The target is a RidA family protein from Micrococcaceae.

Target sequence: MYETSLHPYSEIRIAEGGTAYVSGVLPYKEDGSIDRDFETAPQRILDVLGQRLEGQGMSLQDVIKTTVFVTDISWRDAMNEAYLATFTSPMPTRTIVEVRALPQNSPVEIEAIAWKKENS

Starting nanobody (residues numbered sequentially along the chain): QVQLVESGGGSVQAGGSLRLSCAASGSISSFRRVGWFRQAPGKEREGVAALSIGGGTIYYANSVKGRFTVSLDNAKNTVYLQMNSLKPEDTALYYCAARTLVLTSDGRHVFHYYWGQGTQVTVSA

Computed backbone of the complex, before any changes:
Amino acid sequence: MYETSLHPYSEIRIAEGGTAYVSGVLPYKEDGSIDRDFETAPQRILDVLGQRLEGQGMSLQDVIKTTVFVTDISWRDAMNEAYLATFTSPMPTRTIVEVRALPQNSPVEIEAIAWKKENS
Amino acid sequence: QVQLVESGGGSVQAGGSLRLSCAASGSISSFRRVGWFRQAPGKEREGVAALSIGGGTIYYANSVKGRFTVSLDNAKNTVYLQMNSLKPEDTALYYCAARTLVLTSDGRHVFHYYWGQGTQVTVSA
């Protein structure tokens, strides 16, 4: 994990009322490299999103909206399966778009908005 | 329950071709995805090529695009991997795999995989 005080952006910000805005995550492996495998990266990136939220006491269950960027739109089916394995009804809203490139030549990036009522 | 049996592996010199076959004991169209993985000594298993059933999407690892072709013969209940322009880096144990999603009691799905025993492909320089 990299020190966040040196980045020109926040990994996550919590707004008044409990809404979290999560910067784009990539499908990082435990060694910090990018997972580019079509079989594993879709689930891995959702797991990374969940890890980012857990640092703030939230979980994937709190996700309301996701925006998915892919470098190959054919990955939509793989993302659909990963969503079914990750979320329950009601599903988060989603936009998925194909882009020319992503950081570190990643095949996928996800940003998210989550909300959790503050209290026990 | 469902068995997958690979065949067609062997030794070939660089630049050569091989065709792998994977025969399934149950209807292969009942899965959401079927395809091929490989594992070289000392490396993690990686996806090589796959077909999404129903949606028609085909996936390839970047390292094999343009050289490998995956296909499905529903009548023979068999998945194929045509491997052309083979390189020493393609040397690995190749596995046929099929997967589906299983709905759990908490309302999520989990992936359930069926694996073959693997067939060895060796590409000499």

All structures and binding effects here are model predictions, and experiments might show something different.

## Design 1: R33N/R108D

When R33N/R108D was applied to the binder, predicted binding went down sharply. In CDR1, R33 had formed salt bridges with target E39 and E81, while R108 in CDR3 had rested against target T86 and T88. The variant could not be placed reliably. Removing two positive charges and adding a negative one probably suited this acidic surface poorly.

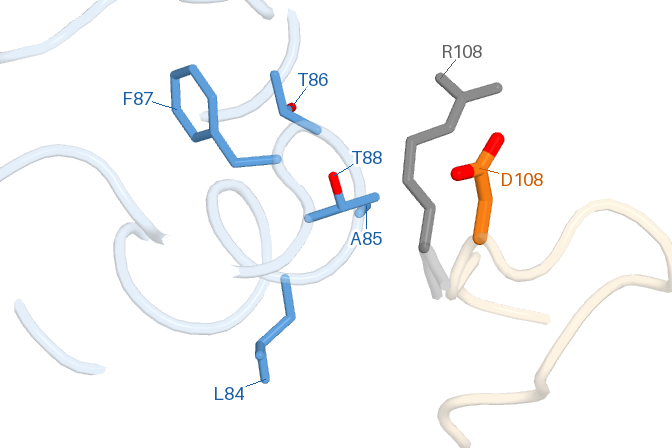
R108D laid onto the earlier pose near target T86 and T88, with the old side chain gray, the new one orange and target residues blue. Throughout, dashed lines are the polar contacts of just the one model drawn; the text counts only contacts that most of the models share.

## Design 2: T57Y/L101V/G107T

With T57Y/L101V/G107T, computed affinity fell steeply. T57 in CDR2 had touched target S74 and hydrogen-bonded to D77. In CDR3, L101 had lain against target E81 and L84, and G107 had grazed F87 and T88. No dependable complex emerged, so crowding by tyrosine or threonine and the shorter reach of valine were only possible explanations.

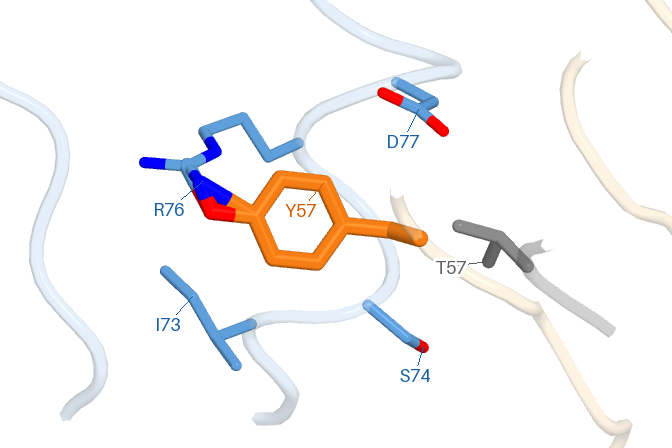
T57Y beside target S74, R76 and D77.

## Design 3: D106Y/R108W/H109W

D106Y/R108W/H109W made the binder a weaker predicted partner for the target. Y106 lost the aspartate's faint contact with target T88, and W108 kept T88 but not T86. W109 still touched target L84 but lacked the histidine's hydrogen bonds to it, including one between the two backbones. The larger rings may have shifted this stretch of CDR3.

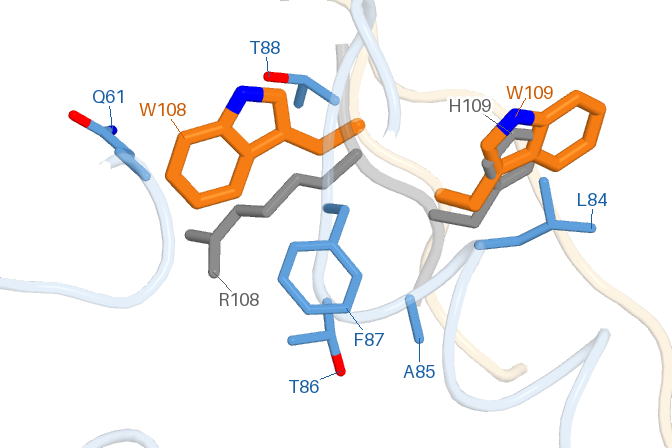
R108W and H109W near target L84 through T88.

## Design 4: G55H/L101K/R108K/F111L

The G55H/L101K/R108K/F111L variant's predicted affinity sank below that of the working design, still the starting nanobody. H55, like the glycine, only skimmed target D77. K101 left target E81 and hardly reached L84, K108 lost target T86, and L111 gave up the phenylalanine's contacts with target E81 and A85. Binder R32 also lost its salt bridge to target E81. Poorer coverage of that helix was a plausible cause.

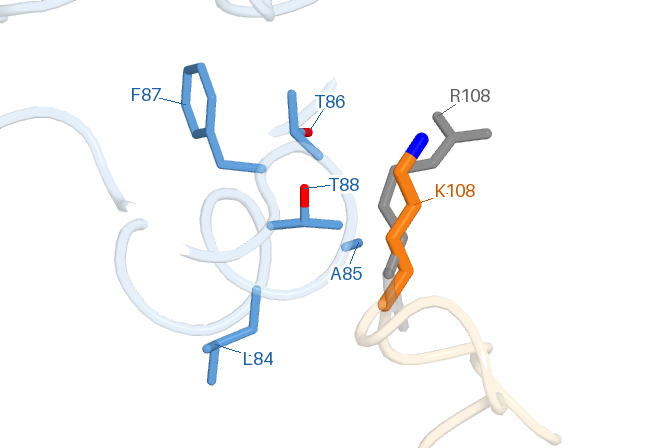
R108K alongside target T86, F87 and T88.

## Design 5: R32Q/R33S/R99N/L101Q

What R32Q/R33S/R99N/L101Q did, basically, was cut predicted binding severely. All three arginines had formed salt bridges with target E81, and R33 and R99 with target E39 too. Their neutral replacements could not pair charges, and glutamine made position 101 polar beside target L84. No convincing binding mode remained, most likely because the positive cluster was gone.

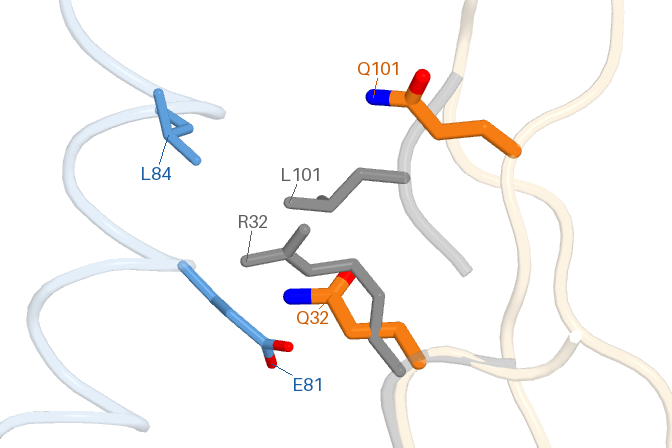
L101Q and R32Q laid onto the earlier pose near target E81 and L84.

## Design 6: G55L/L101I

For G55L/L101I, modelled affinity was lower than the working design's. L55 made fuller contact with target D77 than glycine had, though a hydrocarbon offers a carboxylate little. I101 kept target E81 but lost L84. Isoleucine branches closer to the backbone than leucine, so shape may have mattered here, although either change could have been responsible.

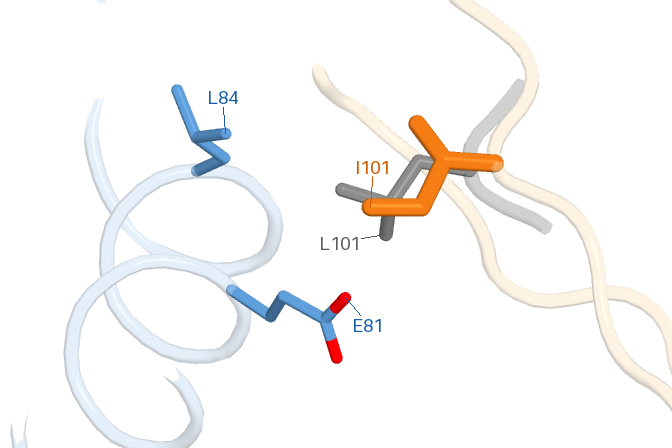
L101I next to target E81 and L84.

## Design 7: R33L/L101V/Y113W

Once R33L/L101V/Y113W was introduced, expected binding dropped a long way. Leucine could not reproduce R33's salt bridges to target E39 and E81, and valine shortened the side chain facing target L84. Tryptophan removed the hydroxyl from Y113, a CDR3 residue that had hydrogen-bonded to target E39. The variant's position on the target was uncertain, consistent with E39 needing polar partners.

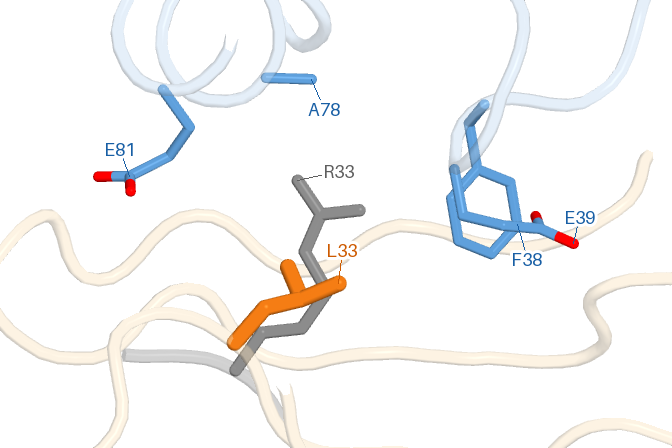
R33L near target F38, E39, A78 and E81.

## Design 8: G55T/T57V/R108K/Y113T

With G55T/T57V/R108K/Y113T, predicted affinity stayed about where it was, and the working design was kept. T55 only brushed target D77. V57 sat against target S74 and D77 without threonine's hydrogen bond, K108 held both target T86 and T88, and T113 no longer reached target E39. The hydrogen bonds from binder positions 57 and 113 thus looked dispensable in this combination, and lysine seemed acceptable at 108.

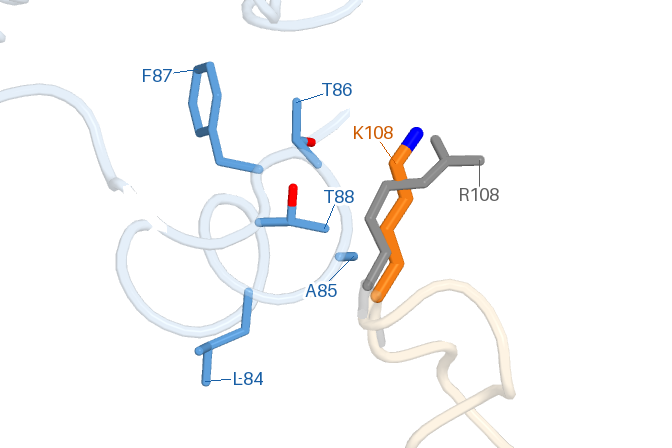
R108K with target L84 through T88.

## Design 9: T57S/G107L

T57S/G107L made the binder bind worse in the prediction. S57 kept its hydrogen bond to target D77 and added one to the backbone of S74, while L107 only glanced off target T88. However, binder R33 lost its salt bridge to target E81, R108 left target T88, and H109 lost its backbone pairing with target L84. Replacing a flexible glycine may have distorted CDR3 enough to outweigh the local gain.

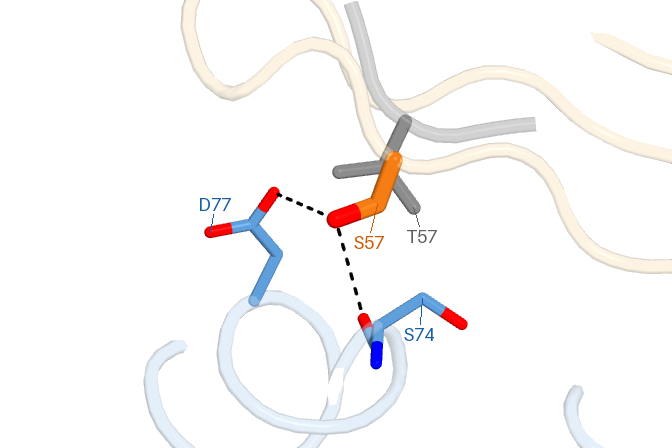
T57S beside target S74 and D77.

## Design 10: R99K/H109Y

The R99K/H109Y variant's computed affinity rose above the working design's. K99 preserved the salt bridges to target E39 and E81 and also nestled against E39. Y109 kept the backbone pairing and packing with target L84, though not the histidine's additional hydrogen bond.

Target D77 gained salt bridges from binder R32 and R33 and a hydrogen bond from S52, while losing the one from T57. Binder L101 eased away from target E81. Better charge pairing may have explained the gain, but neither change was tested alone. Both were carried forward as the new working design.

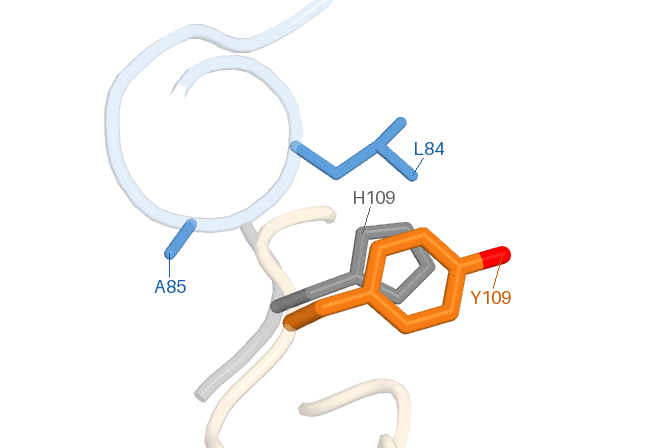
H109Y next to target L84 and A85.

## Design 11: Y59R/L101R/F111E

The effect of Y59R/L101R/F111E was a large reduction in predicted binding, with no trustworthy complex. Y59 in CDR2 had fitted against target F38, S74, W75 and A78, hydrogen-bonding to D77 and to the backbone of S74 and A78. L101 had only grazed target E81, while F111 had covered E81 and A85. Arginine probably fitted the tyrosine's partly aromatic site badly, and glutamate at 111 risked repelling target E81.

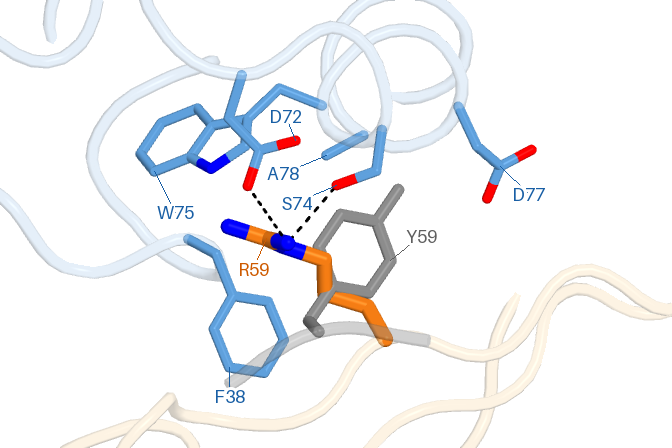
Y59R among target F38, S74, W75, D77 and A78.

## Design 12: R32K/Y59D/Y109D

For R32K/Y59D/Y109D, expected affinity was far lower, and the binder found no reliable placement. Lysine retained the charge with which R32 had engaged target D77 and E81. The aspartates were the likelier problem, since they removed the rings lying against target F38, W75 and L84 and brought negative charge to an acidic face.

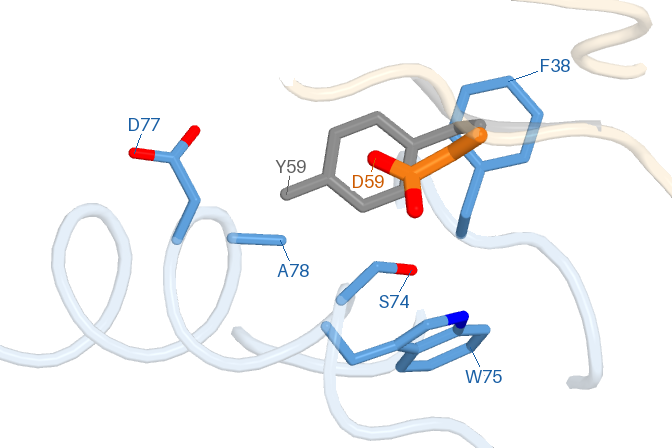
Y59D laid onto the earlier pose near target F38, W75 and D77.

## Design 13: G55S/L103P/S105P/H112Q

When G55S/L103P/S105P/H112Q was applied, predicted binding went up. S55 came into light contact with target D77, and the three CDR3 positions made no lasting contact before or after, so the contacts did not explain the gain. Prolines restrict the backbone and may have steadied the loop in its bound shape. All four changes joined the working design.

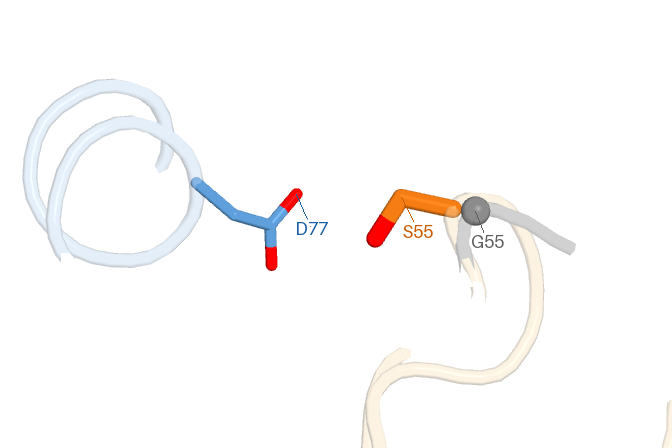
G55S near target D77.

## Design 14: I28L/R32N/V110K

With I28L/R32N/V110K, modelled affinity held roughly steady, and the changes were not kept. Binder positions 28 and 110 stayed clear of the target. N32 gave up the arginine's salt bridges to target D77 and E81 and only skimmed E81. Target D77 also lost its bonds to binder R33 and S52 but gained hydrogen bonds from S55 and T57. That exchange may have compensated, and it suggested the charge at 32 was expendable.

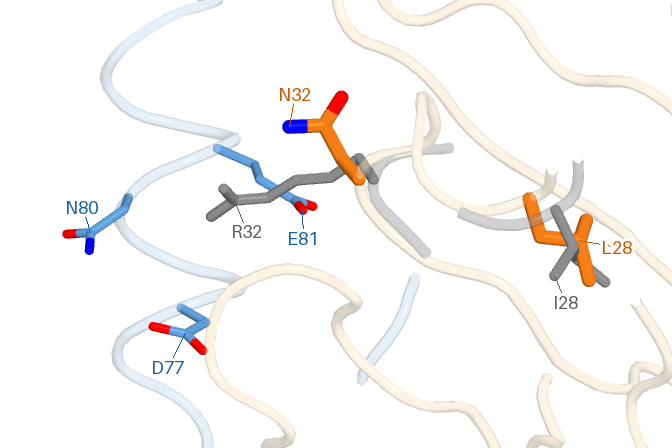
R32N and I28L, with target D77, N80 and E81.

## Design 15: R32V/S52N/I53P

R32V/S52N/I53P made the binder a stronger predicted partner. V32 lost the arginine's salt bridges but, unlike asparagine, stayed snug against target E81. In CDR2, N52 traded the serine's hydrogen bond to target D77 for light contact with D77 and E81, and P53 made no persistent contact. Binder S55 and T57 again hydrogen-bonded to target D77 as R33 let go of it.

Since design 14 showed a similar rearrangement without a gain, valine's fit or a stiffer CDR2 may have made the difference. All three changes were carried forward.

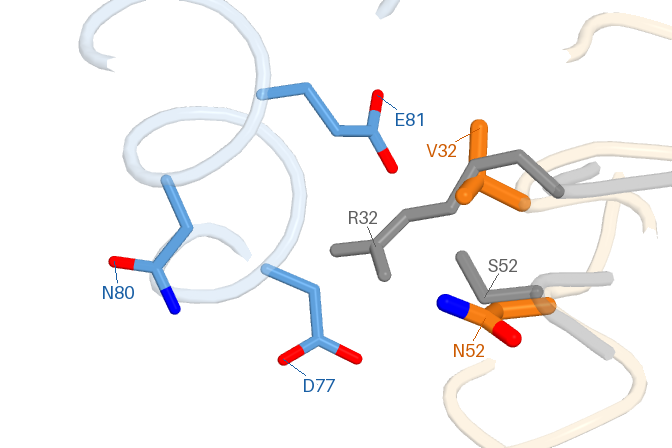
R32V and S52N near target D77, N80 and E81.

## Design 16: R108E/Y113D

The R108E/Y113D variant's predicted affinity sank far below the working design's, and no credible complex was found. R108 had hydrogen-bonded to the backbone of target A85 and lain along T86 and T88, while Y113 had touched and hydrogen-bonded to target E39. Because lysine and threonine had been tolerated at these positions in design 8, the added negative charges were the likely cause.

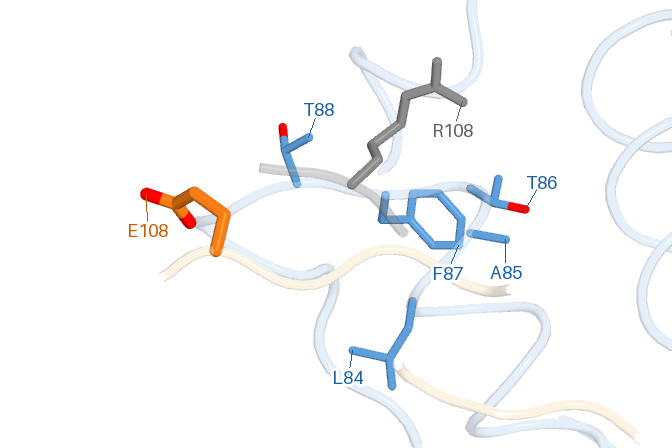
R108E laid onto the earlier pose near target A85, T86 and T88.

## What this target wants

The best binder overall was design 15, which carried R32V/S52N/I53P/G55S/R99K/L103P/S105P/H109Y/H112Q. It had a confidently modelled interface and was predicted to bind far better than the starting nanobody.

Final sequence: QVQLVESGGGSVQAGGSLRLSCAASGSISSFVRVGWFRQAPGKEREGVAALNPGSGTIYYANSVKGRFTVSLDNAKNTVYLQMNSLKPEDTALYYCAAKTLVPTPDGRYVFQYYWGQGTQVTVSA

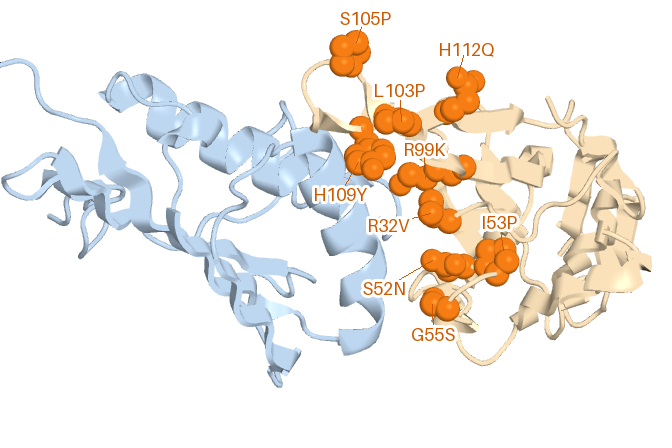
The final complex, with the target pale blue, the binder pale orange and side chains that differ from the start as orange spheres.

The predictions favored positive side chains at binder positions 33 and 99, facing target E39 and E81: arginine at 33, and lysine or arginine at 99. Position 32 did not need a charge, and valine served there. A long basic side chain suited 108, beside target T86 and T88.

Around those charges, the favored designs had aromatic rings: Y59 against target F38, W75 and A78, F111 over target E81 and A85, and Y109 with its backbone paired to target L84. Small hydroxyl side chains at binder 55 and 57 suited target D77, although the hydrogen bond from 57, like that from Y113, appeared optional. Framework residues F37, G47 and the neighboring A50 met the target's D37 to E39 loop and were never varied. Prolines at binder 53, 103 and 105 accompanied gains without contacting the target.

The predictions argued against adding acidic residues at the interface, removing R33, replacing L101, or putting bulky side chains at 55 and 107. Every design changed several residues together, so these preferences remained inferences from combinations.